Biochemist: Our target is a DUF5655 domain-containing protein from Desulfovibrionaceae, possibly just one domain of it, and the binder is an 83-residue minibinder.

Target sequence: MSAVCPQDVRDFLDNWQADPLKAKEAFVVYKDFLVGLSGVSLDFKARPGISYSLRARHEAQRKRELFVLVDVVDDEPESRWLSVCFYADMITDPDEKGDYVPEGLMGEDACCFNLDEDDAAMRAYIAARLAEAARAAAAGA

Starting binder sequence: SKMDEFIKYLRRKLKFFNKKNPVAKVIKKVIDNLYSKSFSKHVDLFEELKNAFSENKKDLSKSDIKFYKFIKQVILFKMDLYE

Backbone model:
Amino acid sequence: MSAVCPQDVRDFLDNWQADPLKAKEAFVVYKDFLVGLSGVSLDFKARPGISYSLRARHEAQRKRELFVLVDVVDDEPESRWLSVCFYADMITDPDEKGDYVPEGLMGEDACCFNLDEDDAAMRAYIAARLAEAARAAAAGA
Amino acid sequence: SKMDEFIKYLRRKLKFFNKKNPVAKVIKKVIDNLYSKSFSKHVDLFEELKNAFSENKKDLSKSDIKFYKFIKQVILFKMDLYE
């Protein structure tokens, strides 16, 4: 069963005007990928002026309440950027583009990626990590 | 511990930040408070860092700005953990 996109996400996207970094484009691609997955549920937390956080969980997960956290950082609404965070043991980082953050995701070690430039290669790289994390979550990680 | 080593890493990176820019002092304050378990403390630090950057970003290098953004990301993780 595919996830249902929370209405708050649609409202947020409708009101997201300036996007010089193409962070909105990337967020939509990641959101649409997650919505298309079987067994995934989404949660969205809005903190205007700070961040908008999209979180995904797979029903098969036994240890954790999410497998990815996609944050839109909103301290400069005219130039929002993405922080995409995974548990370090659920993904690989073959091109060494991530930042290791001990205790960075719900108190566990994280590997996090910033999309803070208009960088198509980085957008695609993060999408690959997202698919990898979703597969690990579906396997019960 | 991994967190102690991470804090040492952050302090090393801060040495290369523009020391004359007021953002550097706020980044130091954030690093010095990474062990705080207070949600409201991390919110206050995020806001203080945001305000310092908004007022002083003109003379920051690309490297400075990337480090600043990474520090904000770390604060957001603390907020998520302790909310």

What does the site look like?

Structural biologist: It is a set of strands bordered by loops. The target's strands carry basic Lys45, Arg47 and Arg55, acidic Asp71, and nonpolar Ile50, Leu69, Cys85, Val101 and Cys112. Its loops add Asp75, Asp116 and the stretch from Pro102 to Gly107. The binder meets this surface mainly through helix 4, with help from helices 1 and 3. All structures and binding outcomes here are computed, not measured.

Biochemist: With the starting design as the reference, would the L81F mutant improve our hit?

Structural biologist: No, it is predicted to be a lateral change. Leu81, on binder helix 4, rests against the target's loop residues Met106 and Gly107. Phenylalanine meets the same residues, so the larger ring finds no new partner.

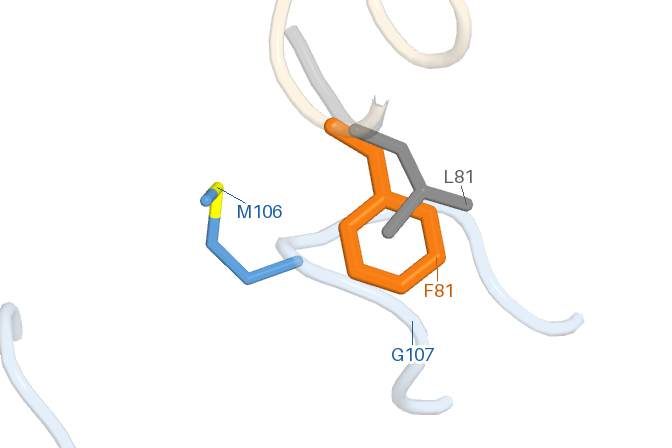
L81F beside target Met106 and Gly107, with the old side chain gray, the new one orange and target residues blue. These views use one predicted model apiece and draw its polar contacts as dashes; only those that persist from model to model count as bonds in the text.

Biochemist: Is F77W expected to keep, gain or lose binding?

Structural biologist: It is expected to lose binding. Binder Phe77, on helix 4, sits against target Cys85, Val101, Gly104 and Cys112, and so does tryptophan. The bulkier indole may fit less comfortably, but the contacts alone don't explain the loss.

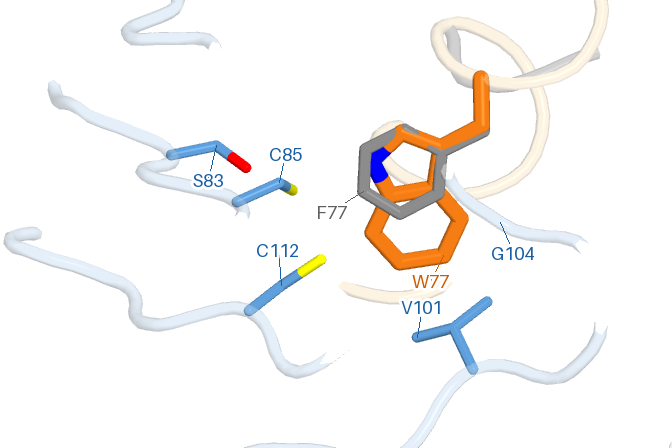
F77W among target Cys85, Val101, Gly104 and Cys112.

Biochemist: In what direction, if any, would L76V with D80E move binding?

Structural biologist: Downward, in the prediction. On helix 4, valine only grazes target Ser51, where leucine packs. Binder Glu80 keeps aspartate's salt bridge to target Arg47, loses the one to Arg55, and remains near the like charge of Asp71. Either swap could be responsible.

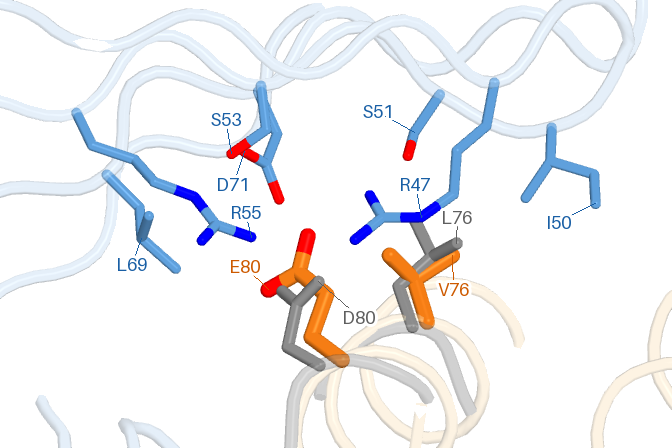
L76V and D80E with target Arg47, Ser51, Arg55 and Asp71.

Biochemist: If E47F were made, would you call the result a stronger or weaker binder?

Structural biologist: Stronger, as modelled, and this mutant becomes the reference. Glu47, on binder helix 3, hardly reaches target Ile50, whereas phenylalanine packs against it. Covering that nonpolar side chain probably outweighs what is lost, including the hydrogen bond from binder Lys50 to the backbone of target Gly49.

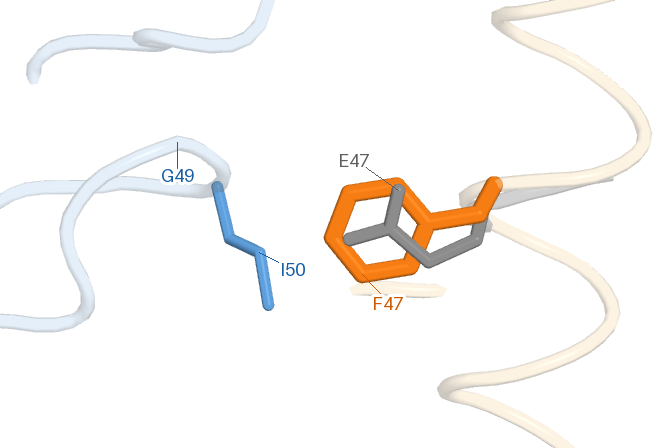
E47F beside target Gly49 and Ile50.

Biochemist: With Phe47 now in the binder, is Q73N plus F77V favourable or unfavourable?

Structural biologist: Neither; the prediction looks neutral. Asparagine preserves glutamine's hydrogen bonds from helix 4 to target Ser83 and Asn114. Valine keeps contact with target Gly104 but gives up Cys85, Val101 and Cys112. The contacts don't reveal why that costs so little.

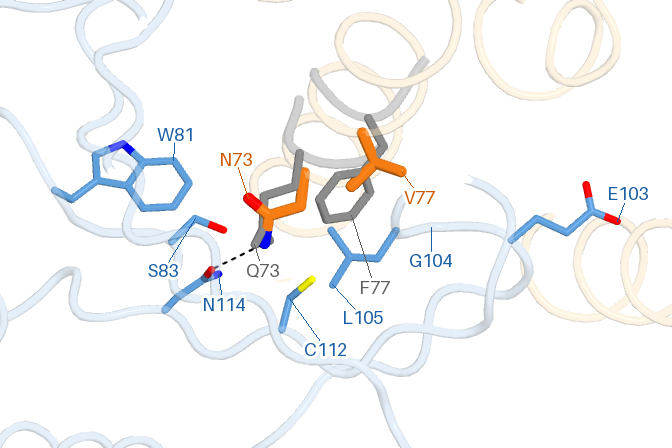
Q73N and F77V with target Ser83, Gly104, Cys112 and Asn114.

Biochemist: Would trading the reference for the M79I mutant be an improvement?

Structural biologist: No, the computed result is a sideways step. Binder Met79, on helix 4, lies against target Arg47 and Ile50, and isoleucine retains only Arg47. Meanwhile binder Leu76 picks up target Val73, which may compensate.

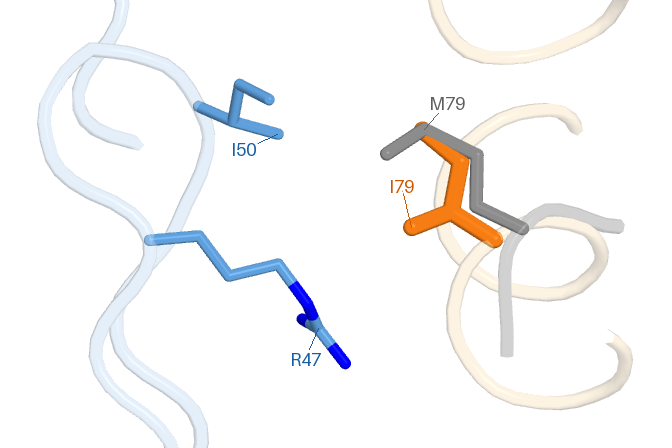
M79I next to target Arg47 and Ile50.

Biochemist: Should F53R with K69W keep, gain or lose binding?

Structural biologist: It is predicted to lose a great deal. Binder position 53, on helix 3, only brushes target Glu76 with either side chain. On helix 4, Lys69 lies against target Trp81 and forms a salt bridge with Asp116. Tryptophan abandons Asp116 and meets target Val73, Asp75 and Trp81. That shift may hurt, or arginine may disturb the binder's own packing; this mutant cannot separate them.

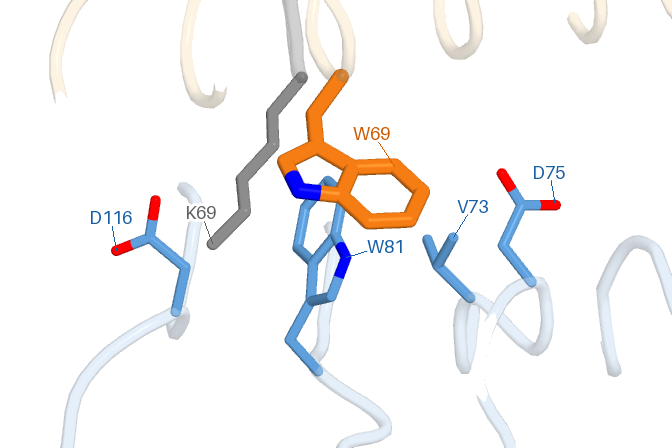
K69W with target Val73, Asp75, Trp81 and Asp116.

Biochemist: Which way would L76V together with E83S move binding?

Structural biologist: Predicted binding goes down. Valine again loosens the contact with target Ser51. Glu83, in the binder's terminal loop, forms salt bridges with target Lys45 and Arg47, while serine offers just a hydrogen bond to Arg47. Both the shorter reach and the missing charge could contribute.

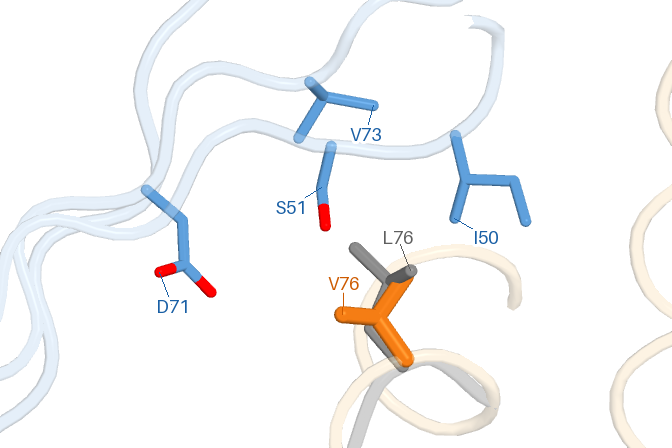
L76V near target Ile50, Ser51, Asp71 and Val73.

Biochemist: Would F6V with F70H make a stronger or weaker binder?

Structural biologist: Neither; it is modelled as comparable to the reference. On helix 1, valine keeps target Pro102 but lets go of Val101. On helix 4, histidine keeps target Asp99 and likewise loses Val101. These phenylalanine contacts with Val101 therefore seem dispensable.

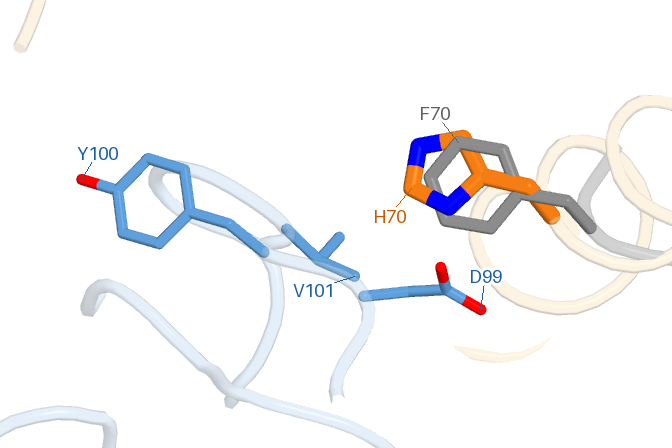
F70H beside target Asp99, Tyr100 and Val101.

Biochemist: Is K69Y favourable or unfavourable for binding?

Structural biologist: It looks neutral in the prediction. Tyrosine cannot make lysine's salt bridge, but it still lies against target Trp81 and Asp116, and binder Gln73 gains a hydrogen bond to the backbone of target Phe113. A positive charge at binder position 69 thus appears optional, and losing it is unlikely to be the whole explanation for F53R with K69W.

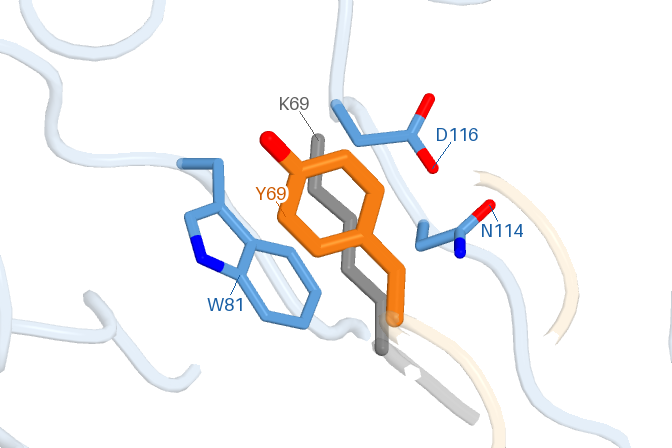
K69Y with target Trp81, Asn114 and Asp116.

Biochemist: Would adopting E83L improve our hit?

Structural biologist: No, it is a predicted setback. Leucine forfeits the salt bridges to target Lys45 and Arg47 and scarcely meets Arg47 at all. As this swap stands alone, it suggests that the basic patch prefers an acidic partner at the binder's end.

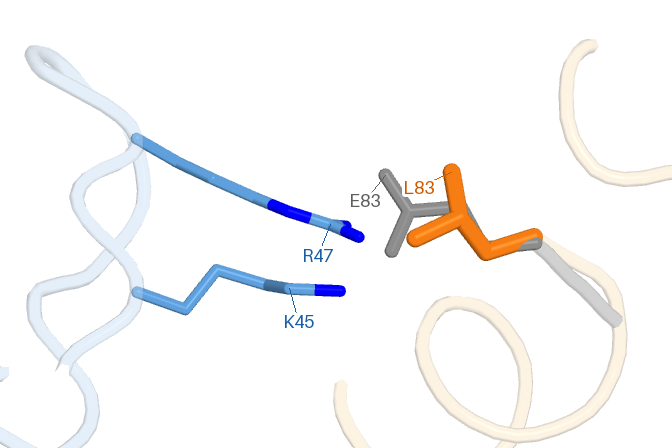
E83L near target Lys45 and Arg47.

Biochemist: Do you expect L76A with F77I to keep, gain or lose binding?

Structural biologist: I expect it to lose binding. Alanine gives up target Ser51 and has no consistent partner. Isoleucine holds target Cys85 and Gly104 but not Val101 or Cys112. Since a smaller residue at binder position 77 is tolerated alongside Q73N, I suspect the shortening of Leu76, though that swap is not isolated.

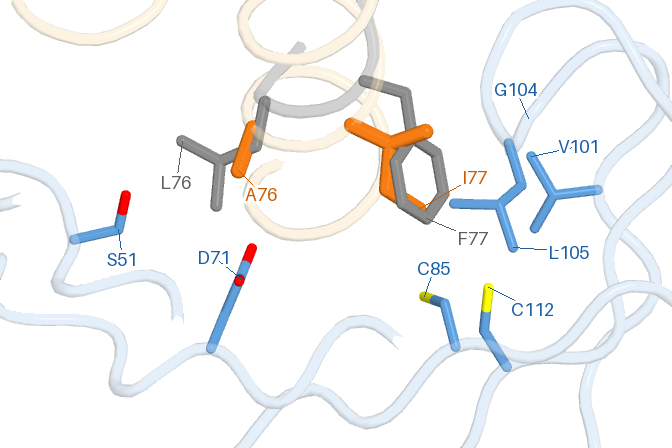
L76A and F77I with target Ser51, Cys85, Val101, Gly104 and Cys112.

Biochemist: In what direction, if any, would Q73R with D80Y take binding?

Structural biologist: Upward, by prediction, so both swaps join E47F in the reference. Binder Arg73 keeps the hydrogen bond to target Ser83, drops the one to Asn114, forms a salt bridge with Asp71 and lies against Cys85 and Cys112.

Binder Tyr80 surrenders aspartate's salt bridges to target Arg47 and Arg55. In exchange it hydrogen-bonds to Ser51 and Asp71 and packs against Ser53, Arg55, Leu69 and Asp71. Target Asp71 thus has partners in place of a repelling neighbour, a plausible reason for the gain, although neither swap can be credited alone.

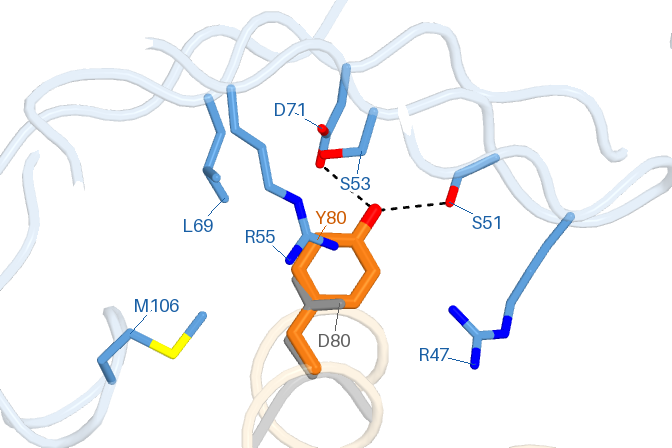
D80Y among target Ser51, Ser53, Arg55, Leu69 and Asp71.

Biochemist: If R73K were made in that reference, would it bind more strongly or more weakly?

Structural biologist: Neither; predicted binding is comparable. Lysine preserves the salt bridge to target Asp71 and the packing on Cys85 and Cys112, and touches Ser83 without the hydrogen bond. Either long, positive side chain seems to serve.

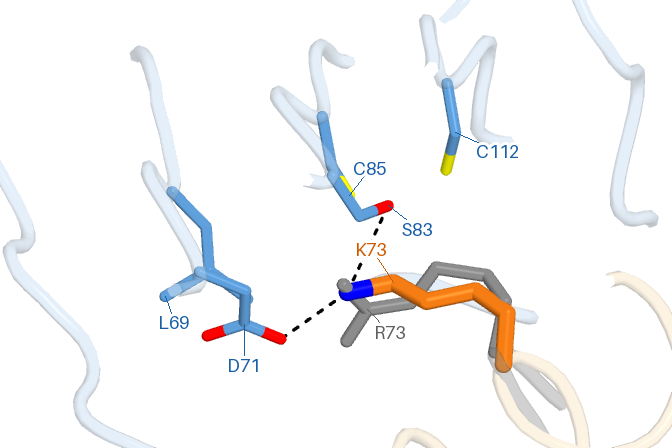
R73K with target Asp71, Ser83, Cys85 and Cys112.

Biochemist: Would you class F47Y plus E83D as favourable or unfavourable?

Structural biologist: Neither, as computed. Tyrosine covers target Ile50 as phenylalanine does. In this reference, binder Glu83 pairs with target Arg47 and Arg55, and the shorter aspartate retains only Arg47. Keeping a ring and an acid apparently preserves enough of the chemistry.

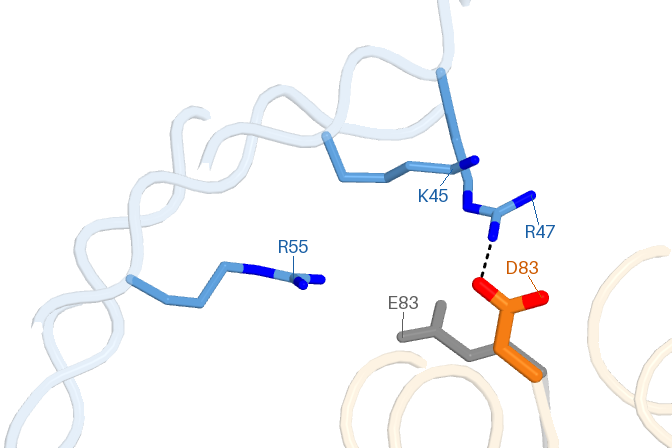
E83D near target Lys45, Arg47 and Arg55.

Biochemist: Would the F77N mutant improve on the reference?

Structural biologist: No, it is modelled as a lateral move. Binder Phe77 now touches target Leu69, Cys85, Val101, Gly104, Leu105, Ala110 and Cys112. Asparagine keeps only Gly104, adding a hydrogen bond to its backbone, while binder Lys66 gains a salt bridge to target Asp116. These polar contacts may offset the lost packing.

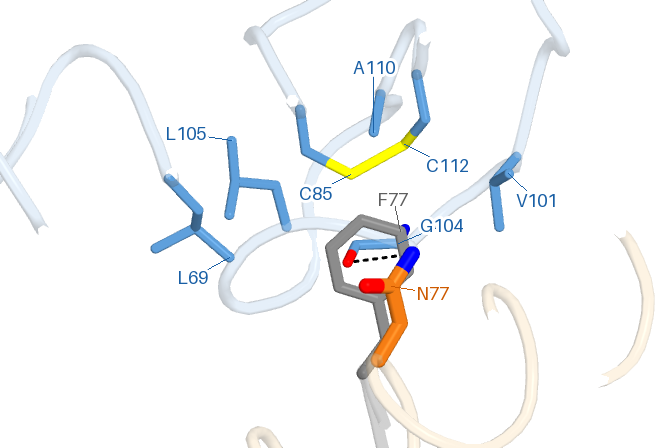
F77N among target Leu69, Cys85, Val101, Gly104 and Cys112.

Biochemist: Is F47V likely to keep, gain or lose binding?

Structural biologist: It is predicted to keep it. Valine still rests on target Ile50. Taken with the glutamate, phenylalanine and tyrosine results, this suggests that binder position 47 needs nonpolar surface against Ile50, with or without a ring.

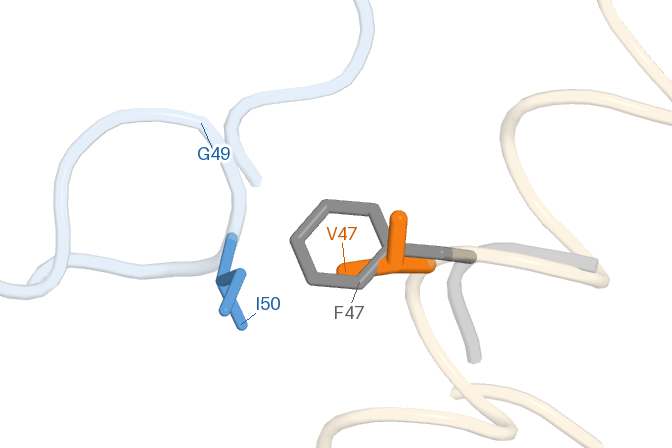
F47V beside target Gly49 and Ile50.

Biochemist: Where would K69R with F70P move binding?

Structural biologist: Downward, according to the prediction. Arginine reproduces lysine's contacts with target Trp81 and Asp116, salt bridge included. Proline loses target Val101 and only skims Asp99. It also lacks the backbone hydrogen that a helix uses for bonding. With histidine tolerated here alongside F6V, strain in helix 4 is a reasonable guess, but F70P is not seen alone.

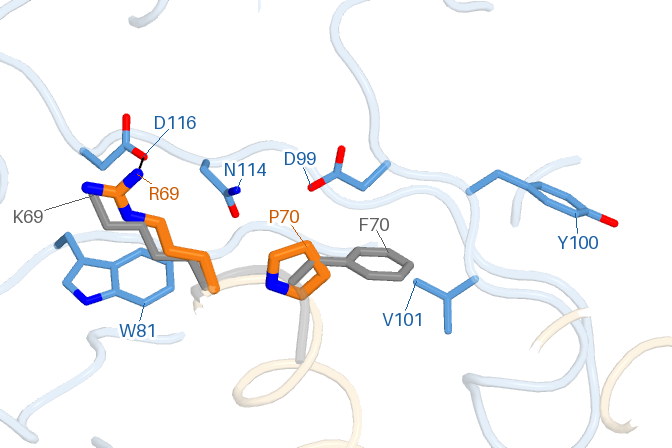
K69R and F70P with target Trp81, Asp99, Val101 and Asp116.

Biochemist: Which design ranks best overall?

Structural biologist: The one carrying E47F, Q73R and D80Y. Its predicted binding is far better than that of the starting design, and its interface is modelled with confidence.

Its sequence is: SKMDEFIKYLRRKLKFFNKKNPVAKVIKKVIDNLYSKSFSKHVDLFFELKNAFSENKKDLSKSDIKFYKFIKRVILFKMYLYE

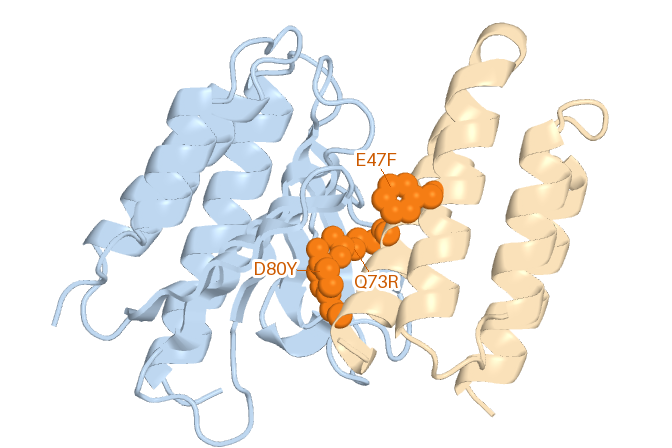
The whole complex, with the target pale blue, the binder pale orange and the E47F, Q73R and D80Y side chains as orange spheres.

Biochemist: So what does this target want from a binder?

Structural biologist: The predictions favour a helix 4 that complements target Asp71, with arginine or lysine at binder position 73 together with tyrosine at 80. They also favour a hydrophobic side chain at binder position 47 to cover target Ile50, and an acid at binder position 83 facing the basic patch around target Arg47. Binder Leu76 looks worth keeping, since every mutant that shortens it fares worse, though always with a second swap.

There is more latitude at binder positions 6, 79 and 81, and position 69 accepts tyrosine. Position 77 tolerates a residue as small as asparagine despite the phenylalanine's broad contacts. The predictions argue against tryptophan at 77, leucine at 83, the pairing of K69R with F70P and, most strongly, F53R with K69W.